The target is a DUF523 domain-containing protein from Enterobacterales.

Target sequence: MKDKILVSACLMGFQVRYNGSHKAQLANALSRWQSEGRLVTHCPELAAGLPIPRLPAEILDAQGADVMRNRAQIVESDGQDVTAHYQLAAWQALKAAQEEGCTAALLTDGSPTCGSQFIYDGTFKGQRKPGAGVAAALLREYGITVFSEQQLPQLLAWMKQRESDDDSM

Starting minibinder: HPPRRISDDEIARHVARRMRQRPQRRRLVREFRRRYLARGYSLADIDENIEDSEDDEPLIRVIILVFLNQ

Predicted complex (target, then binder):
């Protein structure tokens, strides 16, 4: 069975807007993997039934792993507690990855769901901190390797190494 | 720790435990109704008092049927 990649839906949308550059390399890789049947496209927030449009949300003074352990909150910019909806989104992302046999994920960075290198700090002032959102943290806990869109070279290298290992069998 | 598959029941119980606050339950049920109608299911399949229930089991069933059985 070939390795599959869980991909956030907004990254799939970016590929139609690219024209030459390293962003074109991302679009080319996504197209190739899609033609090979290796992509599982997922939008965690839509899968959890969050409204559209929705207010921005940030994790309050904590990390996605803390949220998944019920030690922290996610709030919308109007102060509404949306923690449970985002927890459901994280669980649905894990369920989709496991059901489809995904070994890796390629997620948009910065969101309280998918952020894998950074998240916002809960002040709603555009301040970033190192950390992970609820889905990225949960996927990692269950052994799925998570990459952001800034880590395309690392994902490409990771995929090539796994293909070489499989061919030696 | 080798990863294990998470079951629908485990997921639904985690989420339902967090959603004991009535505003969160009302939002989930409202979004559930919208998705249910969009999929063509009859409202007769829904427990009418789920928003006000003190028992988590009706909410657990909704989460499984609507959000996890996709």

Every structure and outcome here is computed, so the verdicts reflect predicted interfaces rather than measured affinities.

## Trial 1

The binder's Arg18 hydrogen-bonds to target Asn70 and the Ala72 backbone while resting on Thr83, Ala84 and Gln87. Binder Met19 touches target Ala84 and His85, and Gln24 bonds to the target's Asp81 backbone. What does Arg18Leu + Met19Tyr + Gln24Ser do?

It is disfavored by the calculation, so the starting sequence remains the working design. No reliable placement emerges. Leucine cannot make arginine's side-chain hydrogen bonds, which may contribute.

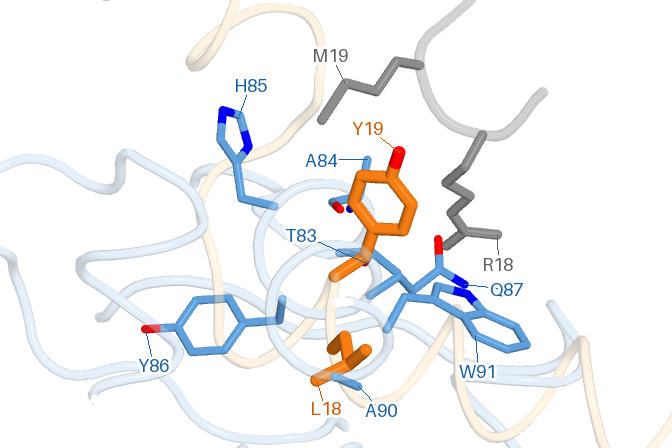
Arg18Leu + Met19Tyr laid onto the earlier pose, with old side chains gray, new ones orange, and target residues, including Thr83, Ala84, His85 and Gln87, blue. In every panel, a dashed line is a polar contact in that particular model; only those that persist from model to model count as bonds in the text.

## Trial 2

Ile6, in the binder's opening loop, lies against target Trp91, and Glu31, in its second helix, against target Gly49. How does Ile6Met + Glu31Asp fare?

The pair comes out behind in the prediction, with its position uncertain. Both mutations preserve chemical character, so isoleucine's branching or glutamate's reach may matter.

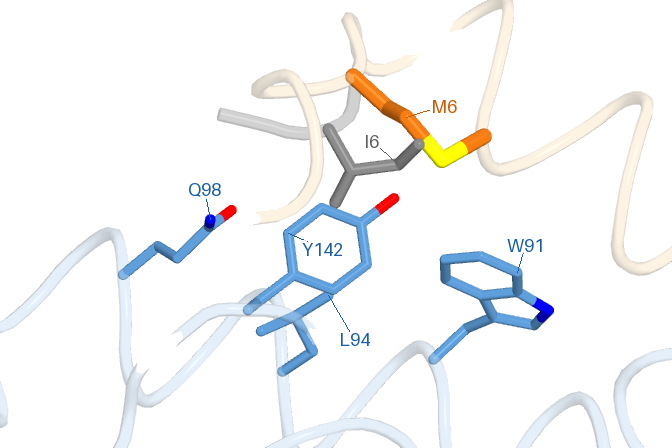
Ile6Met overlaid on the earlier pose beside target Trp91, Leu94, Gln98 and Tyr142.

## Trial 3

Binder Met19 meets target Ala84 and His85, while Leu68, in the third helix, leans on target Lys95 and makes a backbone hydrogen bond to it. What follows from Met19Ile + Leu68Asp?

By the model, this variant is less likely to bind, and it has no dependable pose. Aspartate could in principle pair with lysine, but it gives up nonpolar surface that may be more useful here.

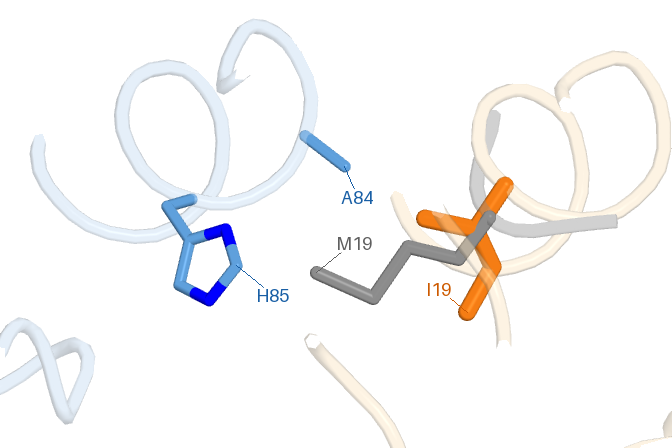
Met19Ile beside target Ala84 and His85.

## Trial 4

Binder Arg27 forms a salt bridge with target Glu76 and contacts Gln80 and His85. Binder Glu31 and Leu68 touch target Gly49 and Lys95, respectively. What is the effect of Arg27His + Glu31Trp + Leu68Asp?

The combination is predicted to be damaging and leaves the placement unresolved. The removed salt bridge, tryptophan's bulk and the loss of leucine are all possible causes.

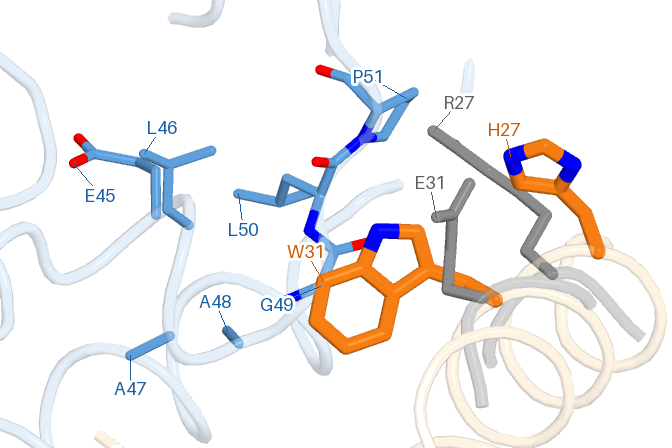
Arg27His + Glu31Trp laid onto the earlier pose near target Ala47, Ala48 and Gly49.

## Trial 5

Binder Arg18 and Gln24 hydrogen-bond to the target around Asn70 and Asp81. How does Arg18Leu + Gln24Ser do with the binder's Met19 left intact?

It is inferior by the score and cannot be placed with confidence. The setback in trial 1 therefore does not require Met19Tyr. Lost polar contacts may matter when nothing compensates for them.

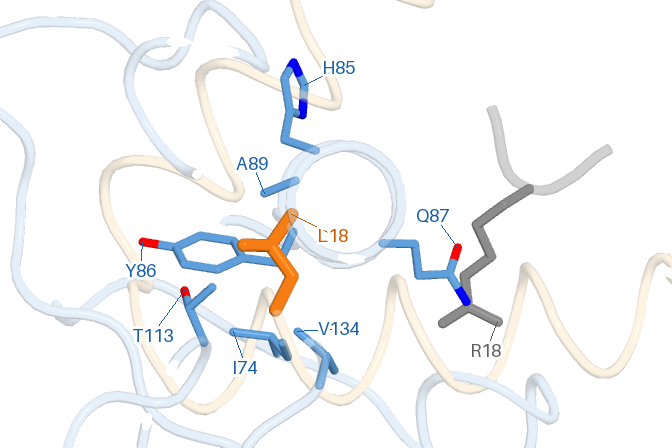
Arg18Leu overlaid on the earlier pose near target Ile74, His85, Tyr86 and Gln87.

## Trial 6

In the binder's first helix, Val15 touches target Leu88 and Arg18 bonds to target Asn70 and Ala72. Gln24, in the following loop, bonds to target Asp81. What happens with Val15Met + Arg18Phe + Gln24Asn?

The calculation strongly favors it, and it becomes the working design. The pose shifts: Met15 spreads across target Ala84, Gln87, Leu88 and Trp91, Phe18 lies against target Met68, Arg69, Asn70 and Gln87, and Asn24 keeps the backbone bond.

Binder Gln21 gains a hydrogen bond to target Asn70 and Arg22 a salt bridge to target Asp81, while binder Arg27 loses its own bridge. Broader packing plausibly outweighs the lost polar contacts, though no mutation can take sole credit.

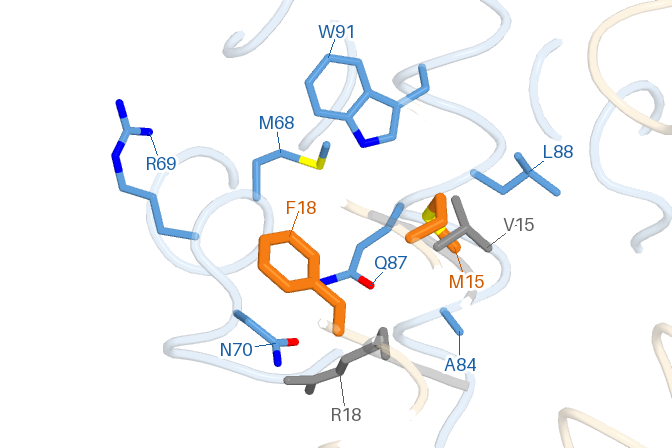
Val15Met + Arg18Phe among target Met68, Arg69, Asn70, Gln87, Leu88 and Trp91.

## Trial 7

Binder Ile11, also in the first helix, rests on target Trp91, and Phe18 covers the target patch around Asn70. Where does Ile11Tyr + Phe18Thr land?

It comes out far behind in the prediction, without a settled pose. Threonine is probably too small to replace the ring, and tyrosine may crowd the tryptophan.

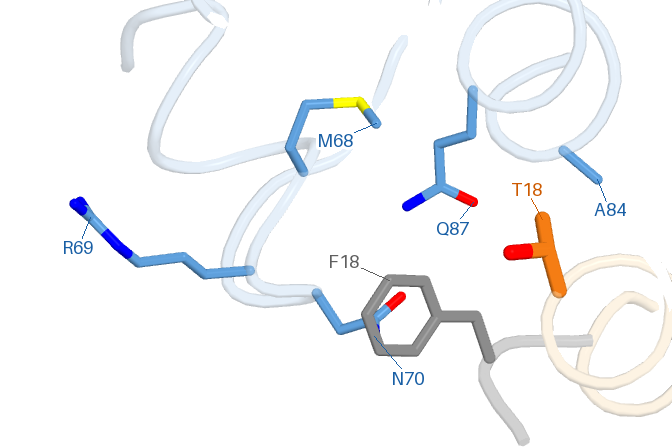
Phe18Thr beside target Met68, Arg69, Asn70 and Gln87.

## Trial 8

Arg5, in the binder's opening loop, touches target Gln98, and Phe18 touches target Met68, Arg69, Asn70 and Gln87. What does Arg5Lys + Phe18Arg do?

This pair is disfavored by the calculation. Lys5 keeps its predecessor's contact. Arg18 hydrogen-bonds to the target's Met68 backbone and contacts Asn70, but leaves Arg69 and Gln87, suggesting that a flat ring suits this surface better.

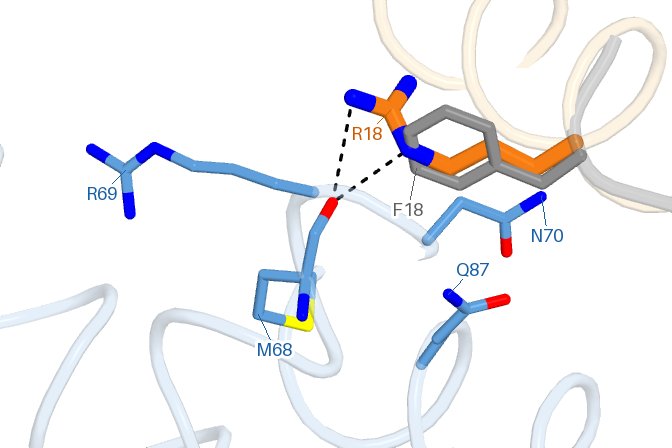
Phe18Arg with target Met68, Arg69, Asn70 and Gln87.

## Trial 9

Binder Ile11 meets target Trp91. In the second helix, Phe32 sits on target His85 and Leu88, and Arg35 bonds to the target's Ala48 backbone. How does Ile11Phe + Phe32Tyr + Arg35Leu fare?

It is much less likely to bind, by the model, which finds no trustworthy arrangement. Leucine cannot supply arginine's side-chain hydrogen bond, and the larger residues at 11 and 32 may fit poorly.

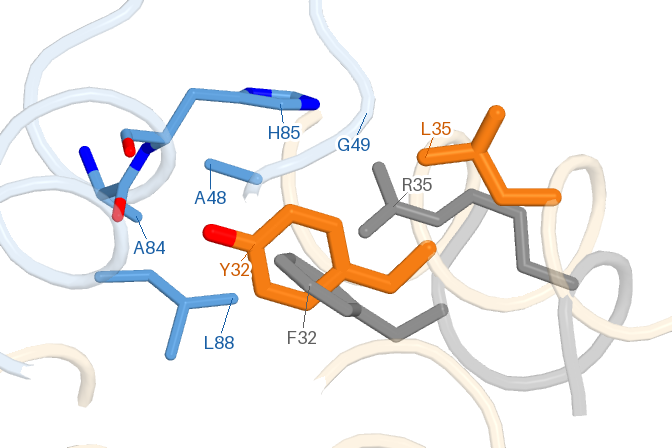
Phe32Tyr + Arg35Leu near target Ala48, Gly49, His85 and Leu88.

## Trial 10

The binder's loop residue Arg22 pairs with target Asp81, hydrogen-bonds to Gln73 and touches Thr83. Binder Ile11 contacts target Trp91. What comes of Ile11Val + Arg22Thr?

The result is inferior by the score. Val11 still reaches the tryptophan, but Thr22 makes no lasting contact, and binder Phe18 trades target Met68 and Arg69 for Thr83 and Ala84. Losing arginine's charge and reach is a likely cost.

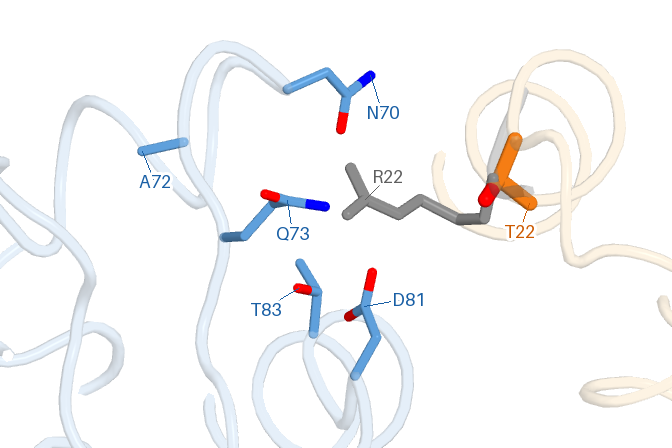
Arg22Thr beside target Gln73, Asp81 and Thr83.

## Trial 11

With binder Ile11 on target Trp91 and Arg22 paired with target Asp81, what does Ile11Leu + Arg22Tyr do?

It is predicted to be severely damaging, and no clear pose results. Tyrosine cannot form the salt bridge, and leucine's different branching may disturb the fit against tryptophan.

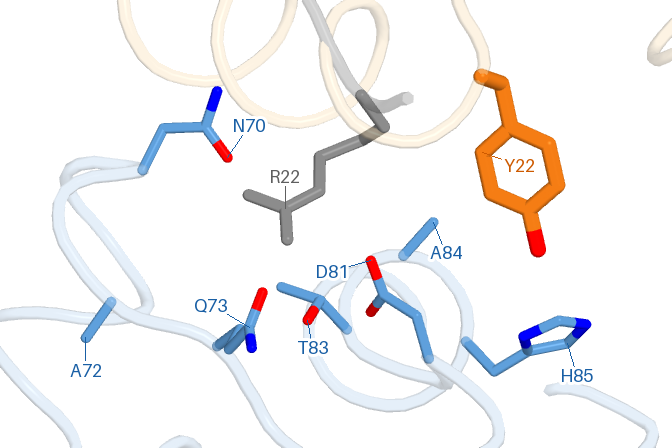
Arg22Tyr laid onto the earlier pose near target Gln73, Asp81 and Thr83.

## Trial 12

Binder Met15 spans the target helix from Ala84 to Trp91, and Arg35 contacts target Ala48 and Gly49. How does Met15Gln + Arg35Lys compare?

The calculation heavily disfavors it and cannot place it reliably. Glutamine puts a polar amide where methionine covers a largely nonpolar patch, a plausible penalty, and lysine may not reproduce arginine's bonding geometry.

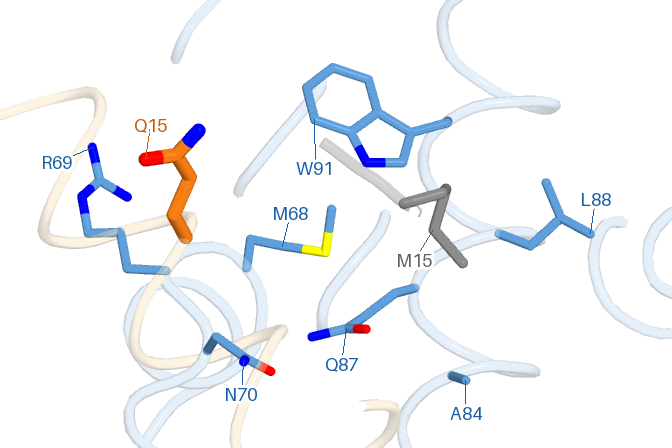
Met15Gln overlaid on the earlier pose beside target Ala84, Gln87, Leu88 and Trp91.

## Trial 13

Asp8, in the binder's first helix, forms a salt bridge with target Lys95, while Phe18 lies by target Met68, Arg69 and Asn70. What is the effect of Asp8Glu + Phe18Tyr?

The variant comes out behind in the prediction. Glu8 keeps the bridge but sits near the like-charged target Glu99. Tyr18 exchanges target Met68 and Arg69 for Thr83 and Ala84, and binder Gln21 loses its bond to target Asn70. Either repulsion or the relocated ring could be responsible.

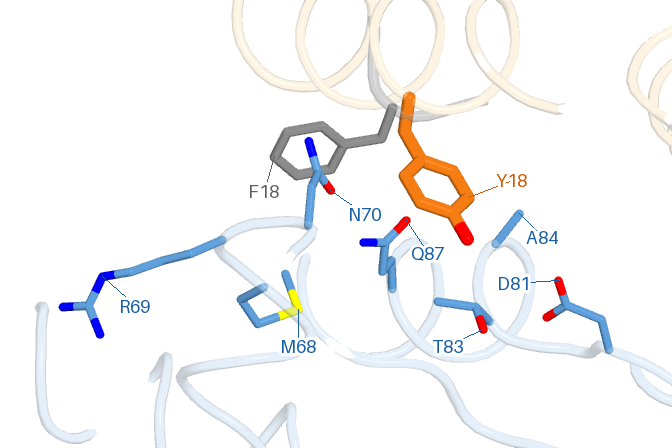
Phe18Tyr among target Met68, Arg69, Asn70, Thr83 and Ala84.

## Trial 14

Binder Phe18 covers the target's Asn70 region, and Phe32 contacts target His85 and Leu88. What happens with Phe18Leu + Phe32Asp?

By the score it is far inferior, and its placement is uncertain. Removing both rings probably sacrifices packing, and aspartate is a poor partner for leucine.

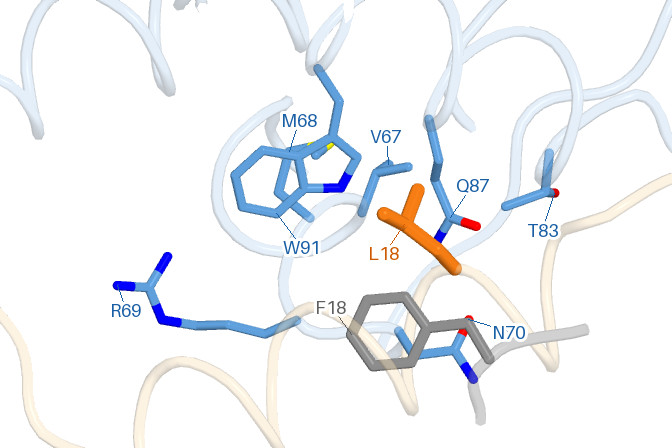
Phe18Leu laid onto the earlier pose near target Met68, Arg69, Asn70 and Gln87.

## Trial 15

Binder Glu31 now hydrogen-bonds to target His85, while Ile11 and Arg22 engage target Trp91 and Asp81. Where does Ile11Phe + Arg22His + Glu31Ala land?

It falls far behind in the prediction, with no convincing pose. Mostly neutral histidine is unlikely to sustain the salt bridge, alanine has no bonding side chain, and phenylalanine may be too bulky.

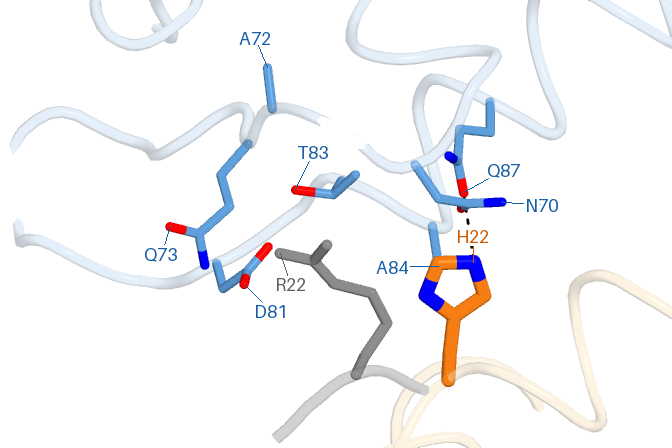
Arg22His beside target Gln73, Asp81 and Thr83.

## Trial 16

Binder Asp8 and Leu68 both contact target Lys95, and Arg22 pairs with target Asp81. What does Asp8Ser + Arg22Val + Leu68Ala do?

The model rates it less likely to bind. In a different pose, Ser8 hydrogen-bonds to target Lys95, Val22 rests on target Ala84 and His85, and Ala68 only grazes target Glu99. These contacts apparently do not repay the lost salt bridges and leucine packing.

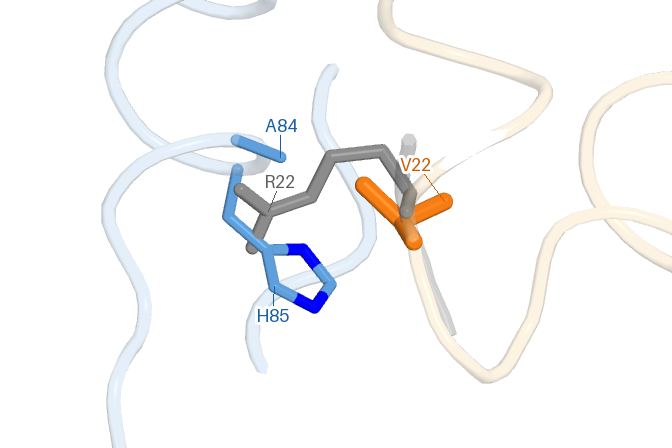
Arg22Val near target Ala84 and His85, with the old binder laid onto the new pose.

## Trial 17

His14, in the binder's first helix, touches target Trp91, and Arg27, in its second, hydrogen-bonds to target Gln80. How does His14Arg + Arg27Glu fare?

The pair is predicted to be advantageous and joins the working design. Arg14 only brushes target Trp91 and Tyr142, and Glu27 scarcely reaches target Gln80, so their own contacts do not explain the gain. A new salt bridge between binder Arg4 and target Glu141 may contribute.

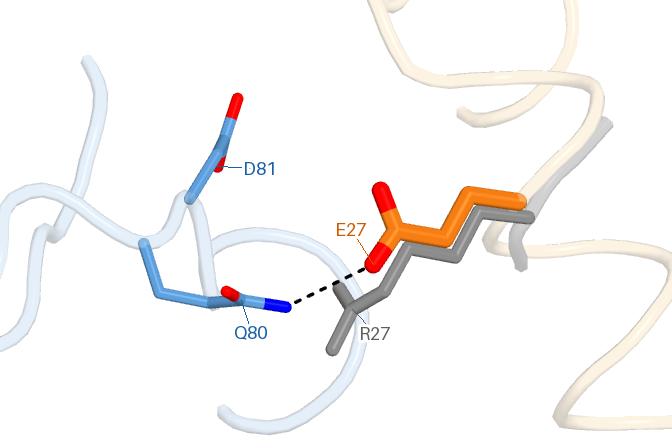
Arg27Glu beside target Gln80 and Asp81.

## Trial 18

Arg25, in the binder's second helix, has no persistent target contact, and Leu68 leans on target Lys95. What follows from Arg25Ser + Leu68Phe?

It comes out ahead in the prediction, and both mutations are kept. Ser25 stays unengaged, while Phe68 reaches target Leu88, Trp91 and Gln92 as well as Lys95. Binder Pro3 and Arg14 also settle against target Ile144 and Trp91, respectively. The ring's wider coverage is the likeliest reason, though an indirect effect of Ser25 remains possible.

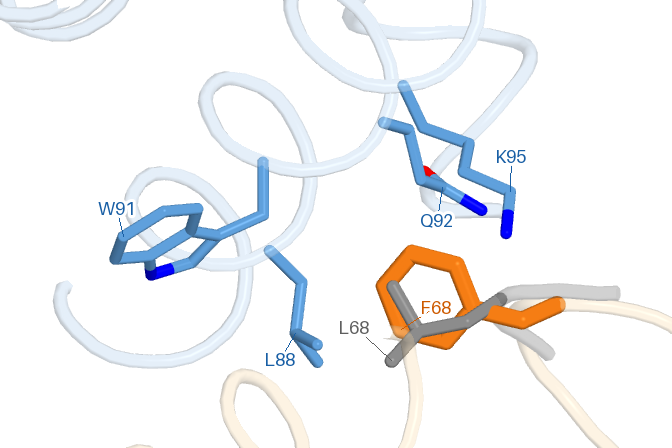
Leu68Phe among target Leu88, Trp91, Gln92 and Lys95.

## What this target wants

The best design overall carries Val15Met + Arg18Phe + Gln24Asn, His14Arg + Arg27Glu, and Arg25Ser + Leu68Phe. The calculation strongly favors it over the start and places its interface with confidence.

Final sequence: HPPRRISDDEIARRMARFMRQRPNSRELVREFRRRYLARGYSLADIDENIEDSEDDEPLIRVIILVFFNQ

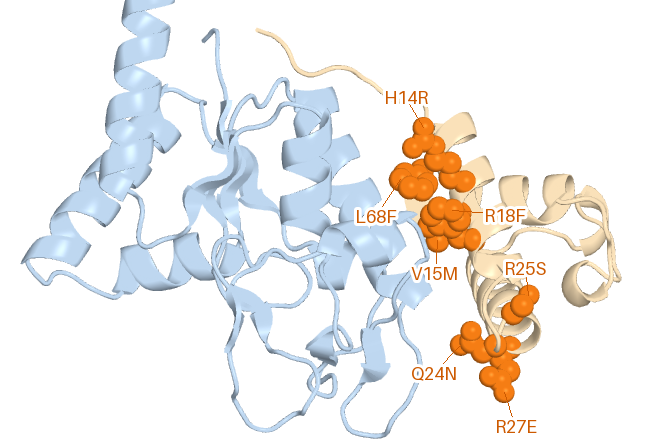
The whole final complex, with the target pale blue, the binder pale orange and side chains that differ from the start as orange spheres.

Because mutations always come in groups here, preferences at individual positions are inferences. The predictions favor broad nonpolar coverage of the target helix bearing Ala84, Leu88 and Trp91. On the binder, that means a compact, beta-branched isoleucine at 11, a flexible methionine at 15, and phenylalanines at 32 and 68. Another phenylalanine, at 18, suits the target surface by Arg69 and Asn70.

Around this core, the predictions favor keeping polar partners: binder Asp8 with target Lys95, Arg22 with target Asp81, Glu31 with target His85, and Arg35 with the target backbone at Ala48 and Gly49. They disfavor variants that put leucine or an aromatic ring at 11, replace the binder's Phe18 or Arg22, or bring polar or charged groups to positions 15, 32 and 68.